# Nanobody substitutions on a helix-and-strand surface of RuvA

The surface covered by this nanobody combines a helical stretch, neighbouring strands and a short loop, with hydrophobic side chains lying among polar and charged ones. It belongs to RuvA from Thermodesulfobacteriota, a subunit of the Holliday junction branch migration complex.

Target sequence: MLYQLKGIVKEINPPNKLILQTNECIFWEILIPFNLIEILKENFLEKETLFYVVPILRKNEYIEIYGFLDKEERELFIKLNTLSRIGPKLALNLLSIFSPETLRRIILDKRVQELSKVPGIGPKRAEKLYLELKSLFLKPSQKGIILPPEKEILLEEAKSCLMSLGFQSKEVEKVLYQVFEEKDSLDTLIKKALKEFSPKLKEETFKE

Starting nanobody: EVQLVESGGGLVQAGGSLRLSCVASGITISGSYMAWYRQPPGNERDWVATIIYENIAYADSVKGRFTVSRDNAKNTLYLQMNSLEPEDTATYYCWDYGNKIWGQGTLVTVSS

Structure prediction before any mutation:
């Protein structure tokens, strides 16, 4: 629906709001990562700026618009909000402290204590937050296997393809993580997975 | 350790062009908020430009003459300076907002 807004930064309202004027008469209140406030106030007032936005209905009463300067931040924000213990405010604070790349590395390297840098997160909540974030960045797989996010996208594409062929979601995920190799193309990954699903199908693909 | 190293400064005649480079190590420039500043002789450090992902803001004094760009493969921030004027004479610094780190600077001298 609403994906991006390009406009003039008219007001910066700490700790995490700005007013963006799009077109001639439309002014948007956007909630942004709080690390941007100082930079935008100093250098981007009255400048045209592009925000990637996510509208969220709060309390069935009003819409808040969350905005990011990077598309990857927007997409990660959406994914974070799918997690039951992570609301929009916490997701925004996570992205105020960590870039998507840094957050990913924290999860991959198991640096749980760094999550305490997020406002309102103590050591005990950091452990729970880590488990929630782990589920987002890491698919269920054999112990010790950690995948880069770009490989997560590849696995999701392969999963979608195999499900369209009639295979069940849980078994597709299991098989894909079982056969996946880092250098696999989508085509190679799908062929490997098909070999695992059926002895009859496996025999047919073996001729290729 | 995070380091920023500027280069490309030198002596140039008014109306000329220079391209400054800022090579970063210890950070990935594509995920960083970065800026160019300059310090004229005997003066305070002045803001030149800021880049945050796709958004670039310029100081009014350089707008239209200076262009910021990045080469992510080389982990390098650039400042292309055209139509240089004697008032552009300064030591130019790159700045990383995340780590609050300055480079060592590169001197640009514009003669009339």
């Amino acid at each position: 629906m609403l994906y991006q807004l390009k406009g003039i930064v008219k007001e910066i309202n700490p700790p995490n709001k700005l007013i963006l004027q799009t077109n001639e008469c439309i002014f948007w209140e956007i909630l942004i990562p709080f690390n941007l406030i100082e930079i935008l106030k100093e250098n981007f007032l009255e400048k045209e700026t592009l925000f990637y936005v996510v509208p969220i209905l709060r309390k069935n009463e009003y819409i808040e618009i969350y905005g990011f300067l990077d598309k990857e931040e927007r997409e990660l924000f959406i994914k974070l909000n799918t997690l039951s213990r992570i609301g929009p405010k916490l997701a925004l604070n996570l992205l105020s402290i960590f870039s998507p790349e840094t957050l990913r590395r924290i999860i991959l390297d198991k640096r749980v204590q760094e999550l305490s840098k997020v406002p309102g997160i103590g050591p005990k909540r950091a452990e729970k937050l880590y488990l929630e974030l782990k589920s987002l960045f890491l698919k269920p797989s054999q112990k010790g296997i950690i995948l880069p996010p770009e490989k997560e996208i590849l696995l999701e594409e392969a999963k979608s393809c195999l499900m369209s062929l009639g295979f069940q979601s849980k078994e597709v995920e299991k098989v894909l993580y079982q056969v996946f190799e880092e250098k696999d193309s989508l085509d190679t990954l799908i062929k490997k997975a098909l070999k695992e699903f059926s002895p009859k199908l496996k025999e047919e693909t073996f001729k290729e | 350790e995070v380091q920023l190293v500027e280069s490309g400064g030198g002596l140039v005649q008014a109306g000329g062009s220079l391209r400054l480079s800022c090579v970063a190590s210890g950070i990935t420039i594509s995920g960083s908020y970065m800026a160019w500043y300059r310090q004229p002789p005997g003066n305070e450090r002045d803001w030149v430009a800021t880049i945050i992902y796709e958004n670039i803001a310029y100081a009014d004094s350089v707008k239209g003459r200076f262009t910021v760009s990045r080469d992510n493969a080389k982990n390098t921030l650039y400042l292309q300076m055209n139509s240089l004027e004697p008032e552009d004479t300064a030591t130019y610094y790159c700045w990383d907002y995340g780590n609050k780190i300055w480079g060592q600077g590169t001197l640009v001298t514009v003669s009339s």

Numbering runs sequentially along each chain and follows no antibody scheme. The target's helical part includes Leu36, Ile39, Asn43 and Phe44, its strands carry Lys47, Thr49, Leu50 and Tyr52, and its loop supplies Leu69 and Asp70. The nanobody meets them mainly through CDR2, with help from CDR1, CDR3 and the framework.

All structures and binding changes here come from a model's assessment of each interface, not from measurement. Each design is made from, and compared with, the best so far, called the working design.

## Design 1: Tyr33Lys

Does the Tyr33Lys variant represent an improvement in predicted binding over the starting nanobody?

Result: Yes, a predicted improvement. In CDR1, Tyr33 rests against the target's Leu36 and Ile39, and lysine does the same. Its hydrocarbon stem can plausibly stand in for the ring, but the unchanged contacts do not explain the gain. Lys33 enters the working design.

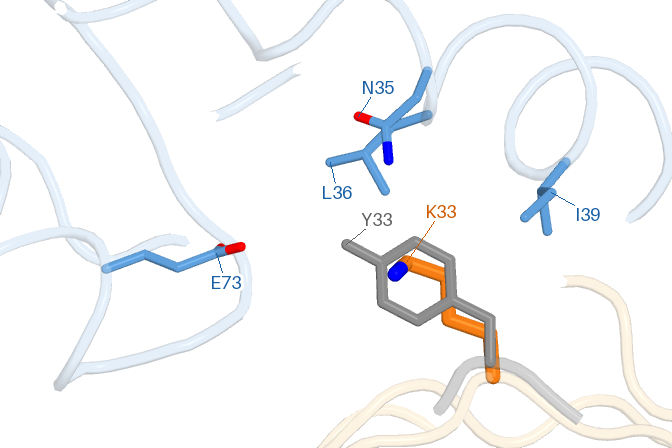
Tyr33Lys near target Asn35, Leu36, Ile39 and Glu73, with the old side chain in gray, the new one in orange and target residues in blue. Dashes in these pictures mark polar contacts in a single prediction; the discussion ignores those that don't recur across predictions.

## Design 2: Tyr58Trp

Does Tyr58Trp bring about stronger predicted binding than that of the working design?

Result: No; predicted binding is about the same. Tyr58, in CDR2, hydrogen-bonds through its backbone to target Lys47, whereas tryptophan only grazes that residue. The larger ring finds no new partner, and Tyr58 stays.

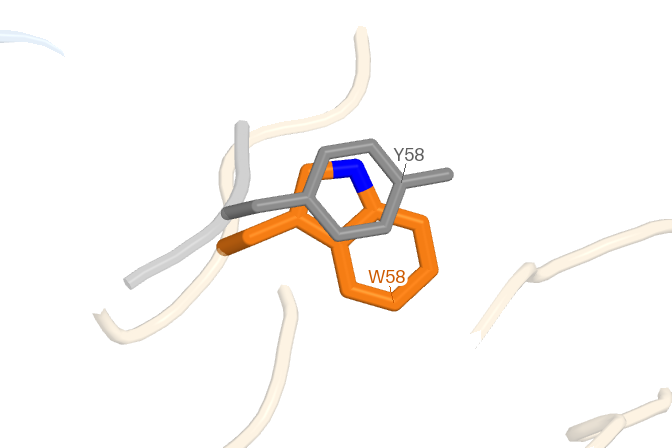
Tyr58Trp, with no target residue close enough to be drawn.

## Design 3: Glu54Trp

Does Glu54Trp leave the target more firmly bound in the model?

Result: No, much less firmly, as modelled. Glu54 in CDR2 lies against target Tyr52 and hydrogen-bonds to it, while tryptophan makes no lasting contact with the target. A carboxylate is a good acceptor for a tyrosine hydroxyl, a role that an indole ring presumably cannot fill. Glu54 stays.

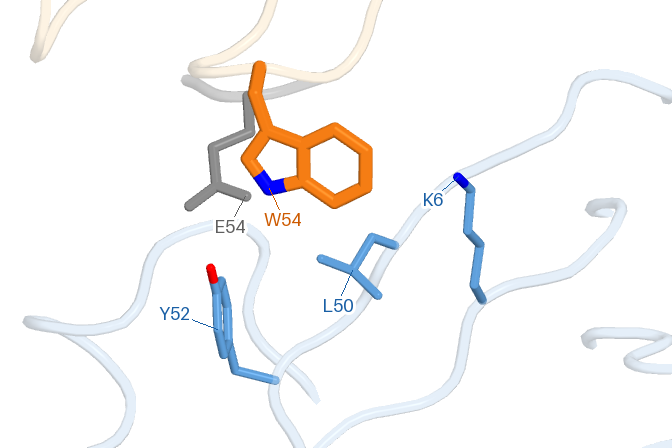
Glu54Trp near target Lys6, Leu50 and Tyr52.

## Design 4: Ile52Val/Glu54Phe

Is the Ile52Val/Glu54Phe variant predicted to improve binding?

Result: No, a predicted regression. The nanobody's Ile52, in CDR2, sits against target Ile39, Phe44 and Leu69; the shorter valine no longer reaches Ile39. Phe54 gives up the hydrogen bond to target Tyr52 and finds no stable replacement. Either loss could contribute, and neither substitution is kept.

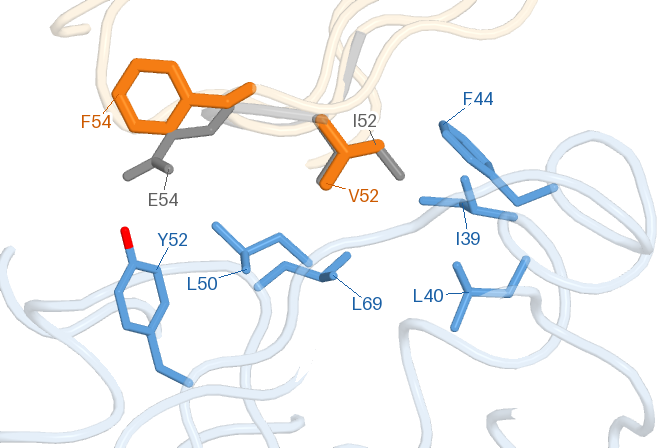
Ile52Val/Glu54Phe near target Ile39, Leu40, Phe44, Leu50, Tyr52 and Leu69.

## Design 5: Tyr53Thr/Glu54Trp

Is stronger binding expected from Tyr53Thr/Glu54Trp?

Result: No, predicted binding weakens sharply. In the working design, CDR2's Tyr53 leans on target Leu69 and Asp70, while Glu54 holds target Tyr52. The variant cannot be placed reliably, so its contacts are unknown. Glu54Trp alone causes a large predicted loss, which leaves threonine's effect unresolved. Both are discarded.

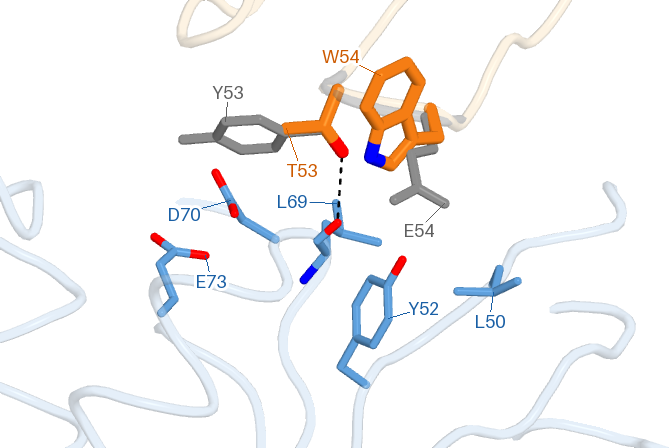
Tyr53Thr/Glu54Trp near target Leu50, Tyr52, Leu69, Asp70 and Glu73.

## Design 6: Ile52Leu/Tyr53Phe

With Ile52Leu/Tyr53Phe, is the target predicted to be held more firmly?

Result: No, about as firmly in the model. Leucine keeps isoleucine's contacts with target Ile39, Phe44 and Leu69, and phenylalanine keeps tyrosine's with Leu69 and Asp70. Elsewhere, the nanobody's Lys33 loses touch with target Leu36. These conservative changes seem to preserve the hydrophobic fit without needing the tyrosine hydroxyl. The working design is unchanged.

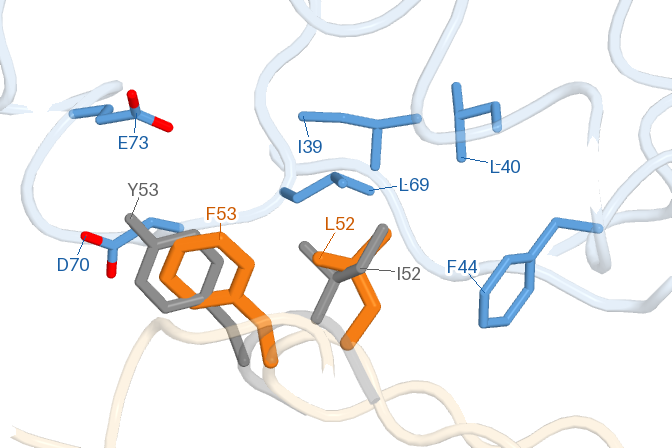
Ile52Leu/Tyr53Phe near target Ile39, Leu40, Phe44, Leu69, Asp70 and Glu73.

## Design 7: Ala57Met

Does the Ala57Met variant represent an improvement in modelled binding?

Result: No, a large predicted regression. Ala57 in CDR2 sets its methyl group against target Phe44, and with methionine the model finds no dependable arrangement of the complex. The likely reason is that this close approach leaves no room for a long side chain. Ala57 stays.

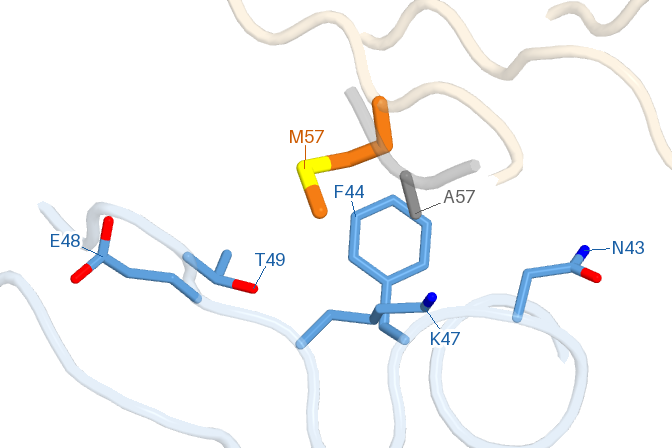
Ala57Met near target Asn43, Phe44, Lys47, Glu48 and Thr49.

## Design 8: Lys33Phe/Asn55Ile

Does Lys33Phe/Asn55Ile bring about stronger computed binding?

Result: No, computed binding is far weaker. Lys33 normally touches target Leu36 and Ile39, while CDR2's Asn55 nestles against Phe44 and Thr49 and hydrogen-bonds to the backbone of Leu50. The variant's position on the target is uncertain. Position 33 accepts a ring in the starting nanobody, so suspicion falls on losing the asparagine amide, though the pair cannot be separated. Neither is kept.

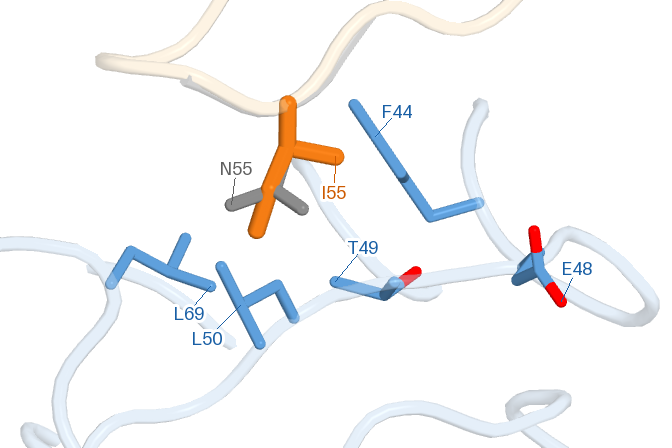
Asn55Ile, with the variant laid onto the earlier design's pose, near target Phe44, Glu48, Thr49, Leu50 and Leu69.

## Design 9: Ile52Arg/Glu54Asn

Does Ile52Arg/Glu54Asn give a firmer modelled hold on the target?

Result: No, the modelled hold is much looser. No trustworthy complex emerges. Arginine would bring a charge to the hydrophobic patch of target Ile39, Phe44 and Leu69, and asparagine may be too short to reach target Tyr52 as glutamate does. Either could be responsible, and both are dropped.

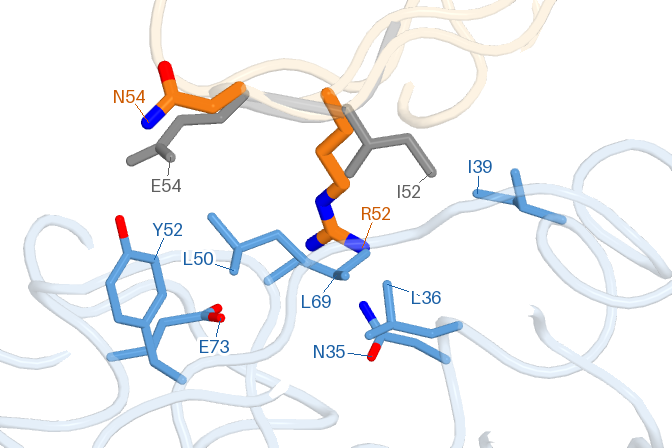
Ile52Arg/Glu54Asn, overlaid on the earlier design's pose, near target Asn35, Leu36, Ile39, Leu50, Tyr52, Leu69 and Glu73.

## Design 10: Tyr53Ile/Glu54Gly

Is Tyr53Ile/Glu54Gly an improvement in predicted binding?

Result: No, a major predicted regression. The model cannot settle on a binding position. Isoleucine replaces the ring that meets target Leu69 and Asp70, and glycine removes the side chain that bonds to target Tyr52. Every replacement of Glu54 so far accompanies a predicted loss, making it the likelier cause, although isoleucine is not tested alone. Neither carries forward.

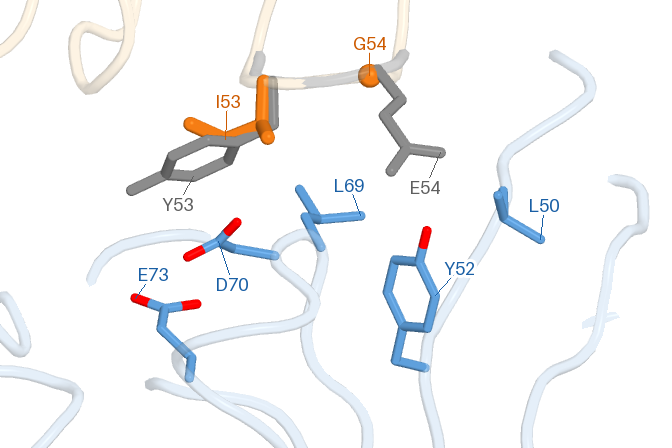
Tyr53Ile/Glu54Gly, overlaid on the earlier design's pose, near target Leu50, Tyr52, Leu69, Asp70 and Glu73.

## Design 11: Tyr53Asn

Should Tyr53Asn strengthen binding, according to the model?

Result: No; modelled binding roughly matches the working design's. Asparagine trades the ring's contacts with target Leu69 and Asp70 for a hydrogen bond to the Leu69 backbone, and the nanobody's Ile52 loses contact with target Ile39. The new bond may offset these losses, suggesting that position 53 does not require a ring. Tyr53 stays.

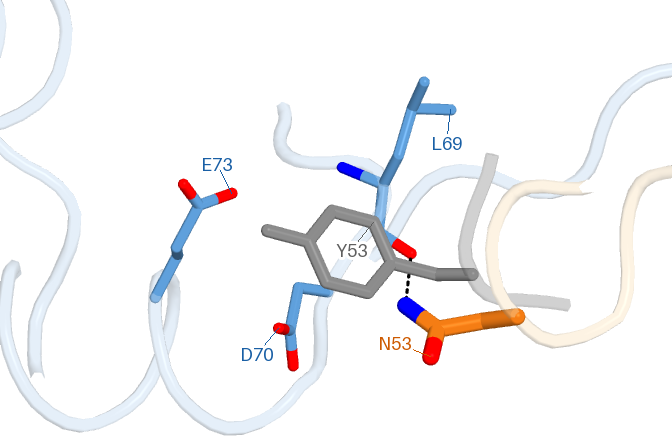
Tyr53Asn near target Leu69, Asp70 and Glu73.

## Design 12: Ile56Ser

Does Ile56Ser leave the target more firmly bound in the prediction?

Result: No, the predicted hold is about as firm. Isoleucine and serine at this CDR2 position both only brush target Phe44. With so little contact, the side chain's size and polarity appear to matter little. Ile56 stays.

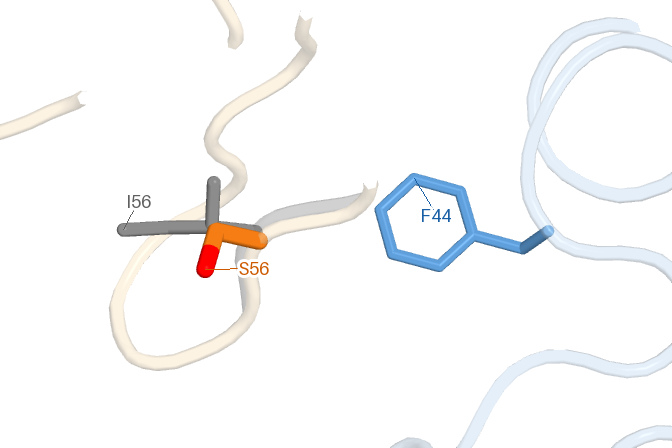
Ile56Ser near target Phe44.

## Design 13: Tyr53Lys

Does the Tyr53Lys variant represent a predicted improvement in binding?

Result: Yes, predicted binding improves. Tyrosine lies against target Leu69 and Asp70; lysine gives up Leu69 but stays against Asp70 and forms a salt bridge with it. Since asparagine's neutral hydrogen bond only breaks even, the pairing of opposite charges is the probable source of the gain. Lys53 joins Lys33 in the working design.

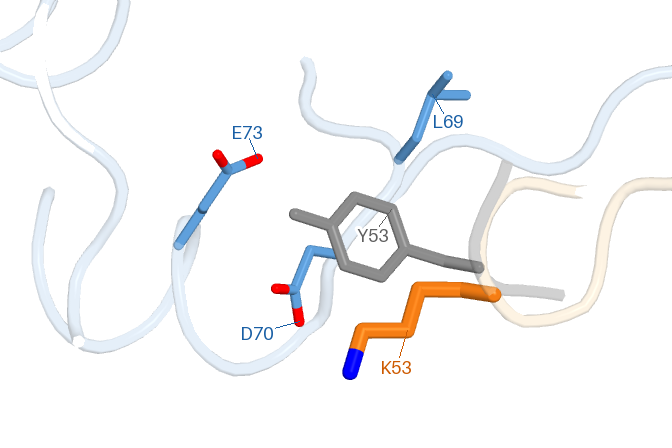
Tyr53Lys near target Leu69, Asp70 and Glu73.

## Design 14: Ala57Phe

Does Ala57Phe bring about stronger predicted binding than that of the working design?

Result: No, predicted binding falls steeply. Ala57 now touches both Phe44 and Lys47 of the target, and with phenylalanine no credible pose is found. As with methionine, the side chain is probably too large for the space, however well a ring might otherwise suit Phe44. Ala57 stays.

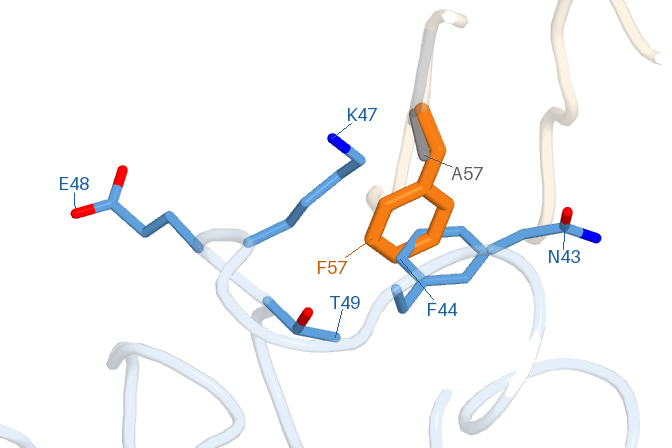
Ala57Phe, overlaid on the earlier design's pose, near target Asn43, Phe44, Lys47, Glu48 and Thr49.

## Design 15: Thr50Ser/Ala57Val

Is the target expected to be bound more firmly with Thr50Ser/Ala57Val?

Result: Yes, more firmly, as predicted. In CDR2, Ser50 keeps threonine's contact with target Phe44, and Val57 keeps alanine's with Phe44 and Lys47. The differences lie elsewhere: framework Tyr37 gains hydrogen bonds to target Glu42 and Asn43, framework Trp47 comes against target Lys47, and the nanobody's Asn55 loses contact with Phe44.

Removing a methyl group at position 50 while adding modest bulk at 57 may let the nanobody settle differently around Phe44, drawing the framework in. Neither substitution is tested alone, so the credit belongs to the pair, and both are kept.

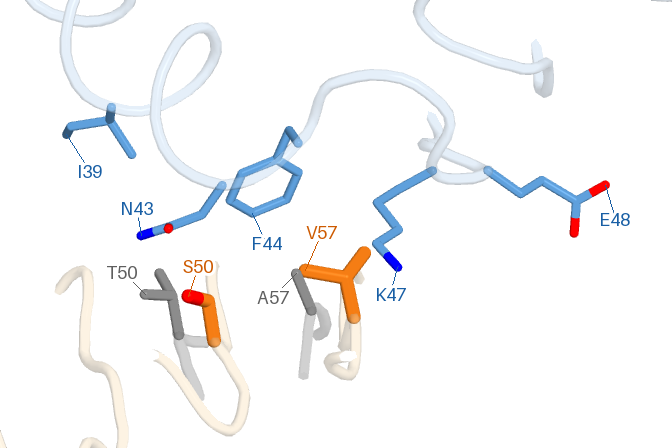
Thr50Ser/Ala57Val near target Ile39, Asn43, Phe44, Lys47 and Glu48.

## The best design overall

Design 15 is the best, carrying Tyr33Lys/Thr50Ser/Tyr53Lys/Ala57Val. Its predicted binding is far better than the starting nanobody's, and its interface is modelled with confidence.

Final sequence: EVQLVESGGGLVQAGGSLRLSCVASGITISGSKMAWYRQPPGNERDWVASIIKENIVYADSVKGRFTVSRDNAKNTLYLQMNSLEPEDTATYYCWDYGNKIWGQGTLVTVSS

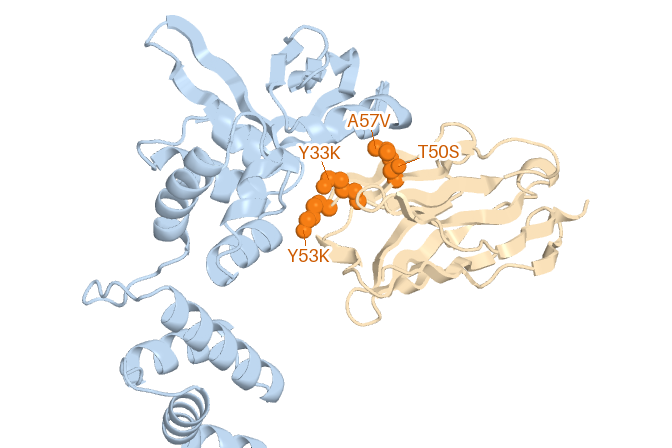
The whole final complex, with the target in pale blue, the nanobody in pale orange and side chains that differ from the start as orange spheres.

## What this target wants from a binder

The predictions favor a close fit around target Phe44, supplied by the nanobody's CDR2. Position 52 suits a medium aliphatic residue, isoleucine or leucine, against Phe44 and Leu69. Positions 50 and 57 suit compact side chains, with serine and valine the best pair tried.

Around this core, the predictions favor matched polar partners: the nanobody's Lys53 for target Asp70, Glu54 for target Tyr52, and Asn55 for the backbone of target Leu50. Lysine is also preferred to tyrosine at position 33, beside target Leu36. The nanobody's Tyr37, Trp47, Asp60 and Tyr97 add contacts across target Ile39, Glu42, Asn43 and Lys47, including a salt bridge from Asp60 to Lys47, but are never varied. Positions 56 and 58 tolerate the substitutions tried without predicted gain.

The predictions argue most clearly against replacing Glu54 or putting a long or aromatic side chain at position 57. Arginine at 52 and isoleucine at 55 also look risky, though each appears only alongside another substitution.